Shaping a helical minibinder against Anaphase-promoting complex subunit 10

A phenylalanine sits on a surface loop of Anaphase-promoting complex subunit 10, flanked by asparagines and a histidine. Its aromatic ring marks one edge of a largely polar site, where strands bearing valine, serine and glutamine run beside charged loops. The binder is a 67-residue design that lays two helices across this surface. Nothing here has been made or assayed, and every structure and binding effect is a computed prediction.

Target sequence: MTTPNKTPPGADPKQLERTGTVREIGSQAVWSLSSCKPGFGVDQLRDDNLETYWQSDGSQPHLVNIQFRRKTTVKTLCIYADYKSDESYTPSKISVRVGNNFHNLQEIRQLELVEPSGWIHVPLTDNHKKPTRTFMIQIAVLANHQNGRDTHMRQIKIYTPVEESSIAPSKY

Starting binder sequence: QEEEEEEEEEEEEELEESEEAFMEMLEYLYRLAQETKNPERMQNILAQMRRAQQAFEEFMEEAREEQ

The predicted pose of the binder on its target:
Amino acid sequence: MTTPNKTPPGADPKQLERTGTVREIGSQAVWSLSSCKPGFGVDQLRDDNLETYWQSDGSQPHLVNIQFRRKTTVKTLCIYADYKSDESYTPSKISVRVGNNFHNLQEIRQLELVEPSGWIHVPLTDNHKKPTRTFMIQIAVLANHQNGRDTHMRQIKIYTPVEESSIAPSKY
Amino acid sequence: QEEEEEEEEEEEEELEESEEAFMEMLEYLYRLAQETKNPERMQNILAQMRRAQQAFEEFMEEAREEQ
């Protein structure tokens, strides 16, 4: 029996939500895609339904652009990808960029996925493990398994730390 | 005070950056619309433009209410 080299799935992001330490904030952003097949777009990335998916319909790299209305603190990005279901549509190489606009993006993470089977947790923290403040997140699918051209993703969630006073009421 | 003026300048600068970001989103979507010959993809791009435009209008409404 050979040792598998597959990308292991991370925990369901609802476990993070249950800790009360993070909040999902994708609804505070304007989403756009470089391409999609009609009916397989942003709504399918955000509907909490792992049976639906975004399907690109264009040339690589395939882009998901997420723009907040104000500079926003972001800690973790969660992406759902499933090789068993999506085969050649499954991303194999992803670049995650942040910045103020389309011209000021810097890559903060690069992922190589080997037959992923679930949630992928992408830290958006800097080298000092502090969450990033940014106007924009861009997810770029640079390559797919089996040299596939178009890509699928089934969900994307974005988390900010919860720092409300109601969690730790001030004595001052 | 000069501290109050500096805070107002930083807030104006952030609003300008946000406005520029939304205008760039609209320009991005417009260019995608110009590149496609597929009517279904065009309709999808128009829907994305409407969502971006609505978000921009809501932002401007909030900015006016702060005045």
């Amino acid at each position: 029996m050979t040792t598998p080299n597959k990308t292991p799935p991370g925990a369901d992001p609802k476990q993070l939500e249950r800790t009360g330490t993070v909040r999902e904030i994708g609804s505070q952003a304007v989403w756009s895609l470089s391409s999609c097949k009609p009916g397989f777009g942003v709504d399918q990335l955000r509907d909490d339904n792992l049976e639906t998916y975004w399907q690109s319909d264009g040339s690589q790299p395939h882009l998901v652009n997420i723009q907040f209305r104000r500079k926003t603190t972001v800690k973790t990005l969660c992406i759902y990808a499933d090789y068993k279901s999506d085969e050649s549509y499954t991303p194999s190489k992803i670049s995650v960029r942040v910045g103020n606009n389309f011209h000021n993006l810097q890559e903060i993470r690069q992922l190589e996925l080997v037959e992923p089977s679930g949630w992928i947790h992408v830290p958006l923290t800097d080298n000092h493990k502090k969450p990033t403040r940014t106007f924009m997140i861009q997810i770029a699918v640079l390559a797919n398994h089996q040299n596939g051209r178009d890509t699928h993703m089934r969900q994307i969630k974005i988390y900010t730390p919860v720092e409300e006073s109601s969690i730790a009421p001030s004595k001052y | 005070q000069e501290e109050e003026e500096e805070e107002e300048e930083e807030e104006e600068e952030e609003l300008e950056e946000s406005e520029e970001a939304f205008m760039e989103m609209l320009e991005y979507l417009y260019r995608l619309a110009q590149e496609t010959k597929n009517p279904e993809r065009m309709q999808n791009i128009l829907a994305q433009m409407r969502r971006a435009q609505q978000a921009f209008e809501e932002f401007m409404e909030e900015a006016r209410e702060e005045q």

In the starting model, the binder's first helix sets Met25 against the target's Val30, Ser32 and Gln67, and Tyr28 against that loop phenylalanine, Phe102. From the second helix, Gln48 hydrogen-bonds to the backbone of the target's Leu33, and Arg51 forms a salt bridge with its Asp43. Each variant below carries one mutation in the binder and is compared with the parent sequence, meaning the best design up to that point.

E40Q removes the charge from Glu40, a second-helix residue that rests against the target's Pro38. Predicted binding is essentially unchanged, and the parent sequence stays. Gln40 lies on the proline just as glutamate does, which suggests that the contact does not depend on charge.

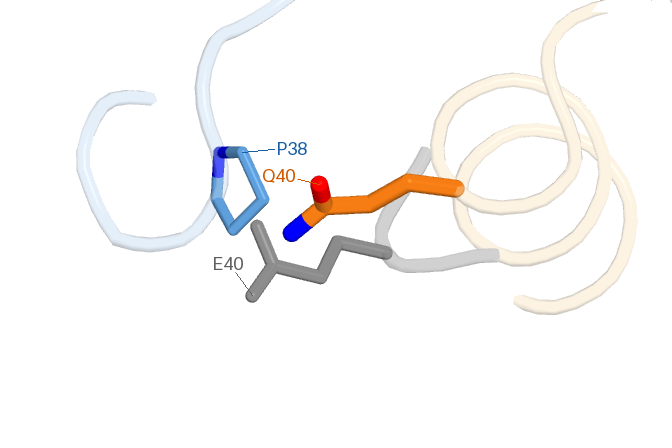
E40Q beside the target's Pro38, with the old side chain in gray, the new one in orange and target residues in blue. In every panel, a dashed line is a polar contact in that particular model; the discussion ignores those that don't recur across predictions.

F22Y adds a hydroxyl to Phe22, which sits on the first helix and only grazes the target's Gln67. The variant scores level with the parent in silico and is not kept. Tyr22 finds no lasting contact with the target, so in this pose the hydroxyl seems to have little to work with.

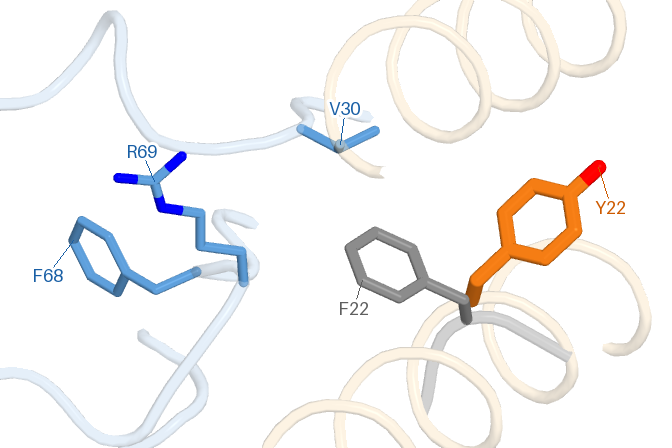
F22Y, shown with the target's Val30, Phe68 and Arg69.

A21G strips the methyl group from Ala21, a first-helix residue whose backbone hydrogen-bonds to the target's Gln67. Predicted binding is much stronger, and this variant becomes the parent sequence. Gly21 itself only brushes Gln67, so its own contacts do not account for the gain. Glycine usually costs a helix some stability, but where a helix runs close to its partner, removing even a methyl may let the neighboring residues settle more comfortably.

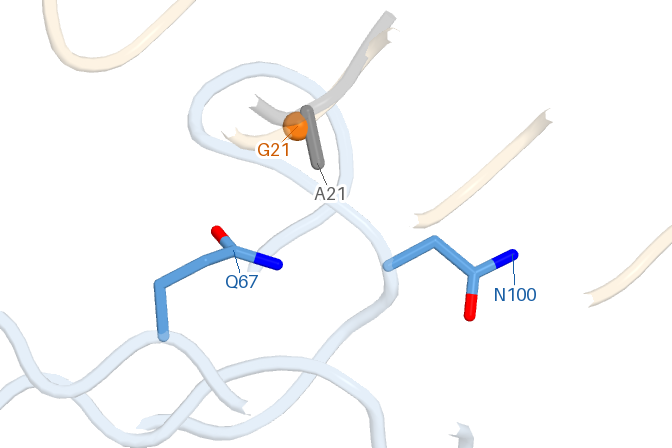
A21G, shown with the target's Gln67 and Asn100.

Further along the first helix, Leu29 leans on the target's Ser32, and L29K swaps it for a charged side chain. The mutation is expected to hurt badly and is dropped. The model gives no reliable bound arrangement, so there are no new contacts to read. A plausible cause is that lysine gives up leucine's nonpolar packing and brings a charge to a spot with nothing to pair it.

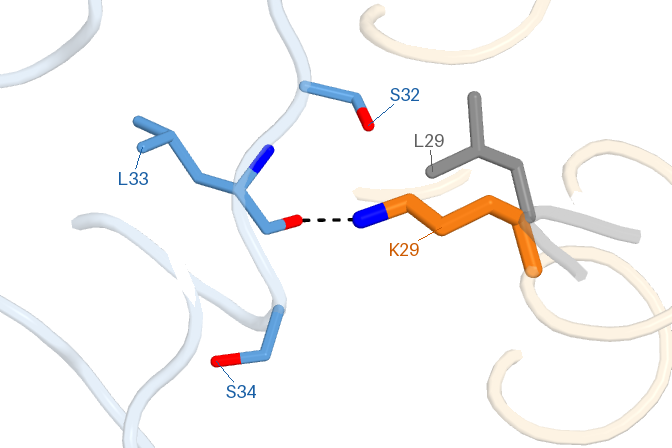
L29K, shown with the target's Ser32, Leu33 and Ser34.

Y28F takes the hydroxyl off Tyr28, the first-helix ring that lies against the target's Phe102. Computed binding is about the same, so Tyr28 remains. Phe28 keeps that contact and also reaches the target's Ser34 and Leu63, while the binder's Phe22 and Glu24 pick up Gln67 and Phe102, respectively. The hydroxyl appears dispensable, and the additional contacts bring no clear benefit.

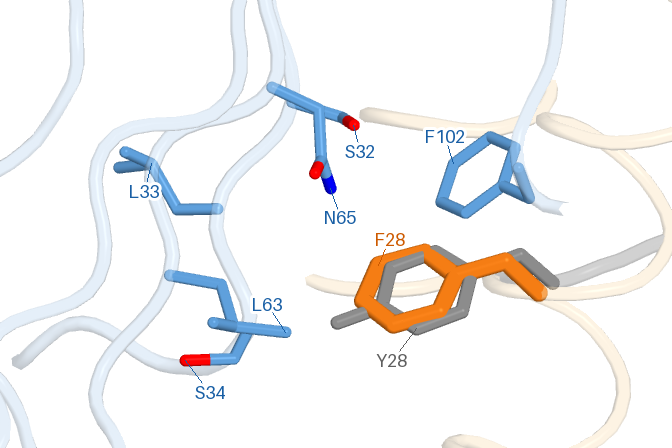
Y28F, shown with the target's Ser32, Leu33, Ser34, Leu63, Asn65 and Phe102.

G21Q places a long polar side chain at Gly21, which lightly touches the target's Gln67. This variant underperforms in silico by a wide margin, and glycine stays. Gln21 packs against the target's Gln67 and Asn101 and hydrogen-bonds to the Asn101 backbone, and the binder's Asn44 gains a contact with Pro38. These look like assets, yet the order of glycine, then alanine, then glutamine suggests that room matters more here than added bonds.

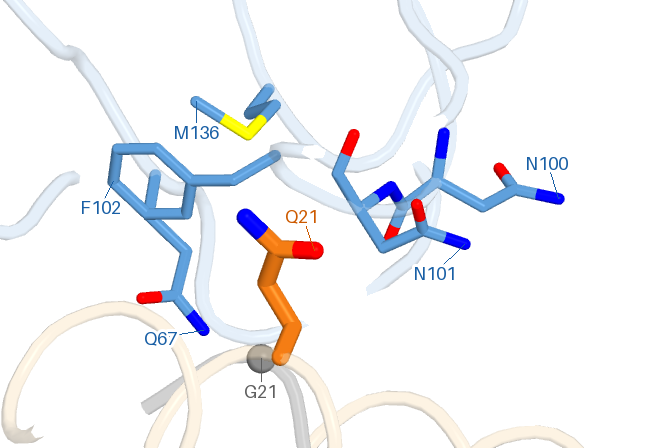
G21Q, shown with the target's Gln67, Asn100, Asn101, Phe102 and Met136.

Late in the second helix, Ala63 just reaches the target's Arg69, and A63E makes it acidic. The predicted effect is negligible, leaving the parent sequence in place. Glu63 only skims the target's Arg70, and the binder's Glu66 loses its salt bridge to that arginine. Placing an acid near basic residues does not by itself create a new ion pair.

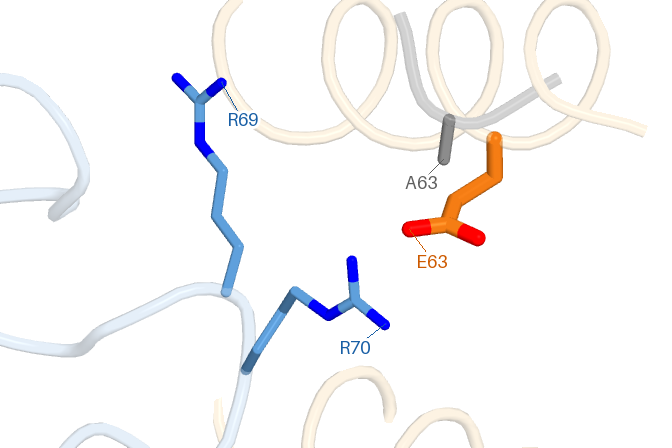
A63E, shown with the target's Arg69 and Arg70.

A52V enlarges Ala52, a second-helix residue in marginal contact with the target's Val30. The variant scores above the parent in silico and replaces it, so A21G and A52V now go forward together. Val52 packs properly on Val30, probably filling a small nonpolar gap that alanine leaves open. Contacts around the target's Arg69 also shift, with the binder's Glu58 gaining a salt bridge and Ser18 losing its packing there.

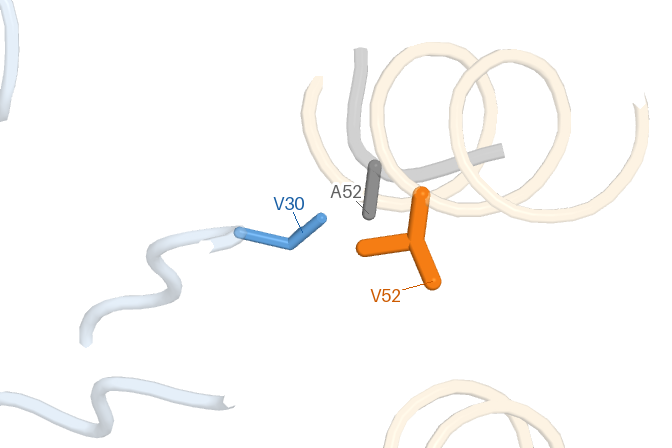
A52V, shown with the target's Val30.

M42L alters Met42, which lies on the second helix and has no consistent contact with the target. Predicted binding holds steady, and the mutation is not adopted. Leu42 also stays clear of the target, as might be expected for a conservative exchange away from the interface.

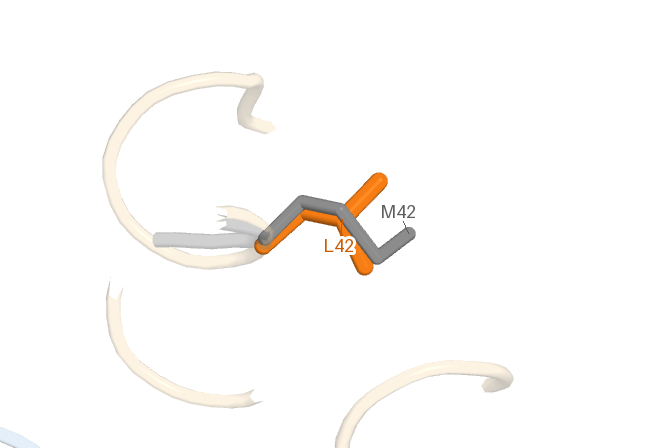
M42L, with no target residue near enough to be drawn.

In the current parent sequence, Phe22 lies against the target's Val30 and Arg69. F22V replaces its ring with a short, branched side chain. Predicted binding is weaker, so Phe22 is retained. Val22 loses both contacts and merely grazes Gln67. The binder's Phe59 now meets the target's Ala29 and Val30, and the salt bridge to Arg69 passes from Glu58 to Glu66. These adjustments apparently cannot replace a ring broad enough to span Val30 and Arg69.

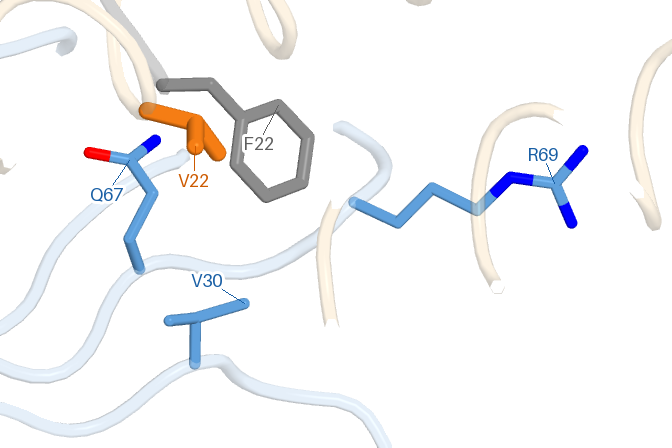
F22V, shown with the target's Val30, Gln67 and Arg69.

E40K reverses the charge of Glu40, still resting on the target's Pro38. The variant ties with the parent in silico and is set aside. Lys40 makes no stable target contact, and the binder's Glu58 loses its bridge to Arg69. Neither interaction seems essential.

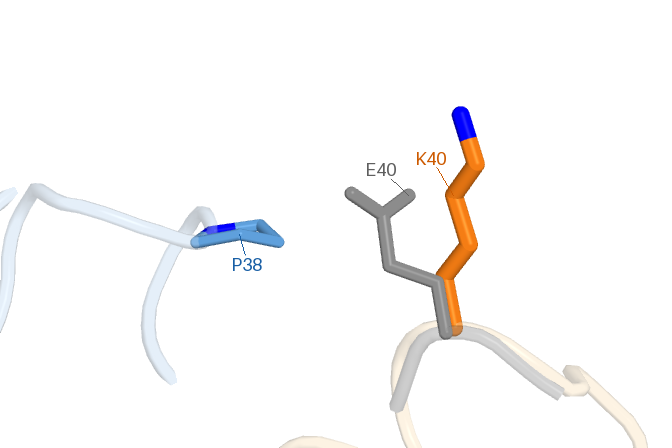
E40K, shown with the target's Pro38.

V52W puts the largest side chain where Val52 meets the target's Val30. The mutation is expected to hurt, and valine stays. Trp52 spreads over the target's Val30, Ser32 and Gln67, while the binder's Glu24 gains His103 and Met25 gains Phe102 and Met136. However, Met25 and Leu29 both come off Ser32, and Arg51 loses its salt bridge to Asp43. The bulky ring likely wins its contacts by displacing the binder from a better seat.

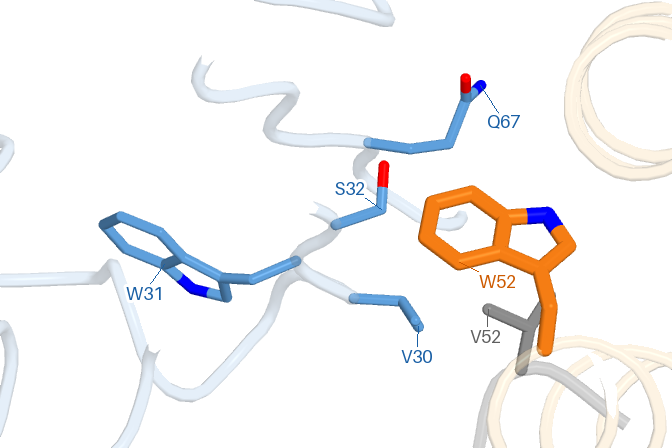
V52W, shown with the target's Val30, Trp31, Ser32 and Gln67.

V52I extends that same valine, again facing the target's Val30, by a single carbon. It scores below the parent in silico and is discarded. Ile52 still packs on Val30, but the binder's Ala55, one helical turn away, no longer does. With alanine, isoleucine and tryptophan all trailing valine, the space appears narrowly sized.

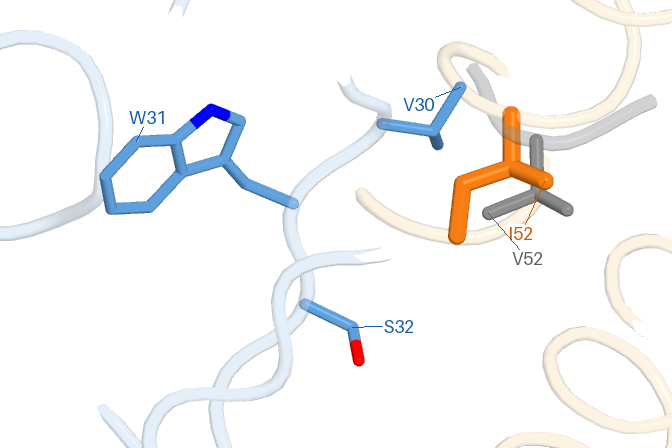
V52I, shown with the target's Val30, Trp31 and Ser32.

E40F offers the target's Pro38 an aromatic ring in place of the Glu40 that touches it. Computed binding shows no real change, and the parent sequence stands. Although rings often stack well on proline, Phe40 forms no persistent contact, and the bridge from the binder's Glu58 to Arg69 lapses. Acidic, neutral, basic and aromatic residues all fare alike here, implying that the position is peripheral.

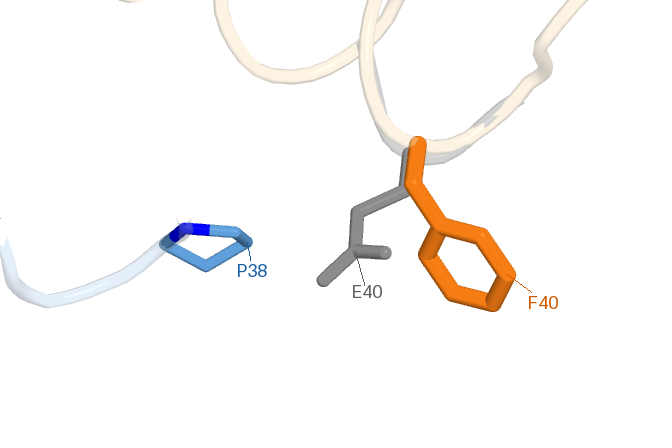
E40F, shown with the target's Pro38.

L32Y introduces a ring at Leu32, the first-helix residue that sits on the target's Ser34. Predicted binding is far weaker, so leucine is kept. Tyr32 still touches Ser34, and the binder's Glu17, Ser18 and Met25 gain contacts with Asn100, Phe135 and Phe102, respectively. But Met25 leaves the target's Ser32 and Asn65, and the bridge from Arg51 to Asp43 breaks. As with Trp52, extra bulk seems to lever the binder off the strands.

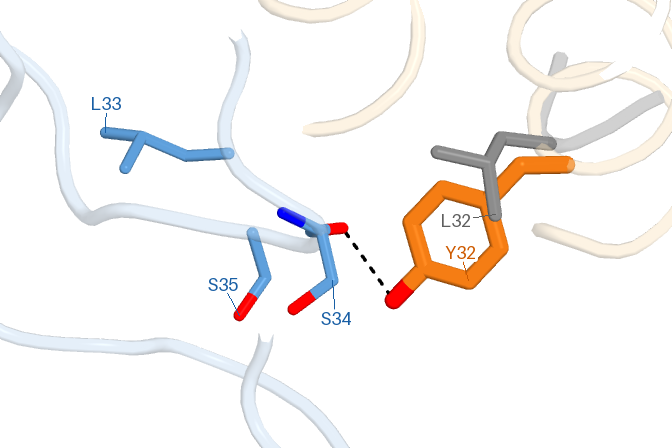
L32Y, shown with the target's Leu33, Ser34 and Ser35.

R41Q neutralizes Arg41, a second-helix residue that packs against the target's Asp57, forms a salt bridge with it and hydrogen-bonds to its backbone. The predicted result is a draw, and Arg41 stays. Gln41 preserves only the backbone hydrogen bond. The salt bridge may be worth little because the target's Arg149, a like charge, also lies near the arginine.

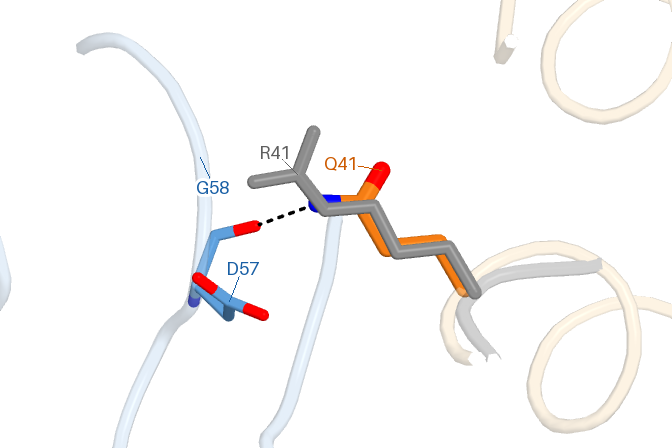
R41Q, shown with the target's Asp57 and Gly58.

F22Y now returns in a parent sequence that carries Gly21 and Val52, where Phe22 rests on the target's Val30 and Arg69. This time it outperforms the parent in silico and is carried forward. Tyr22 keeps both contacts, and the binder's Met25 gains one with Phe102. No hydrogen bond from the hydroxyl is seen, so the direct cause is unclear. The earlier mutations may have seated the ring where tyrosine can be useful, which shows why a neutral mutation can merit another look once its surroundings change.

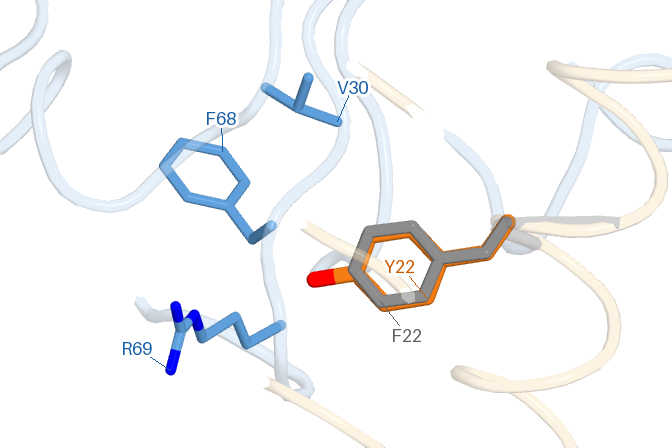
F22Y in the background of Gly21 and Val52, shown with the target's Val30, Phe68 and Arg69.

The best design overall combines A21G+F22Y+A52V. Its predicted binding is much stronger than that of the starting binder, and its interface is modelled with confidence.

Final binder sequence: QEEEEEEEEEEEEELEESEEGYMEMLEYLYRLAQETKNPERMQNILAQMRRVQQAFEEFMEEAREEQ

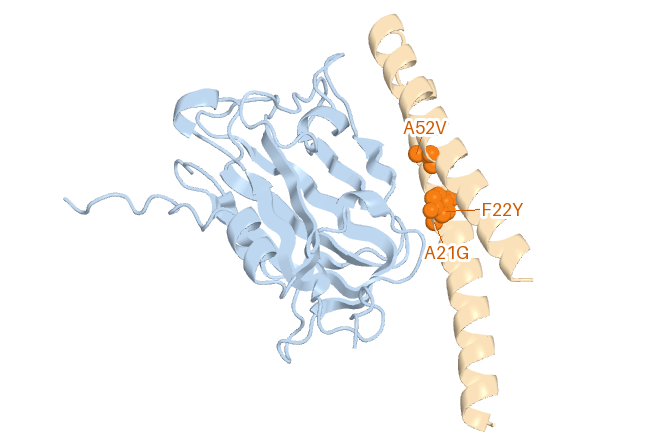
The whole final complex, with the target in pale blue, the binder in pale orange and the side chains that differ from the start as orange spheres.

For this target, the predictions favor a close fit along the strand that runs from Val30 to Ser34. On the binder, that means glycine at position 21 beside the target's Gln67, valine at 52 on Val30 with Ala55 alongside, and an aromatic ring at 22 across Val30 and Arg69, preferably tyrosine once the other two are in place. Leucine is favored over lysine at 29 and over tyrosine at 32, while either tyrosine or phenylalanine at 28 can meet the target's Phe102.

The best model also keeps the binder's Met25 on Ser32, Gln48 bonded to the Leu33 backbone and Arg51 paired with Asp43, with Glu58, Glu62 and Glu66 facing the target's Arg69 and Arg70. These residues are never mutated, so their individual worth is untested. The changes tried at binder positions 40, 41, 42 and 63 make little predicted difference. The predictions argue against added bulk at 21, 32 or 52, a positive charge at 29 and loss of the ring at 22, even when such a change brings new contacts with it.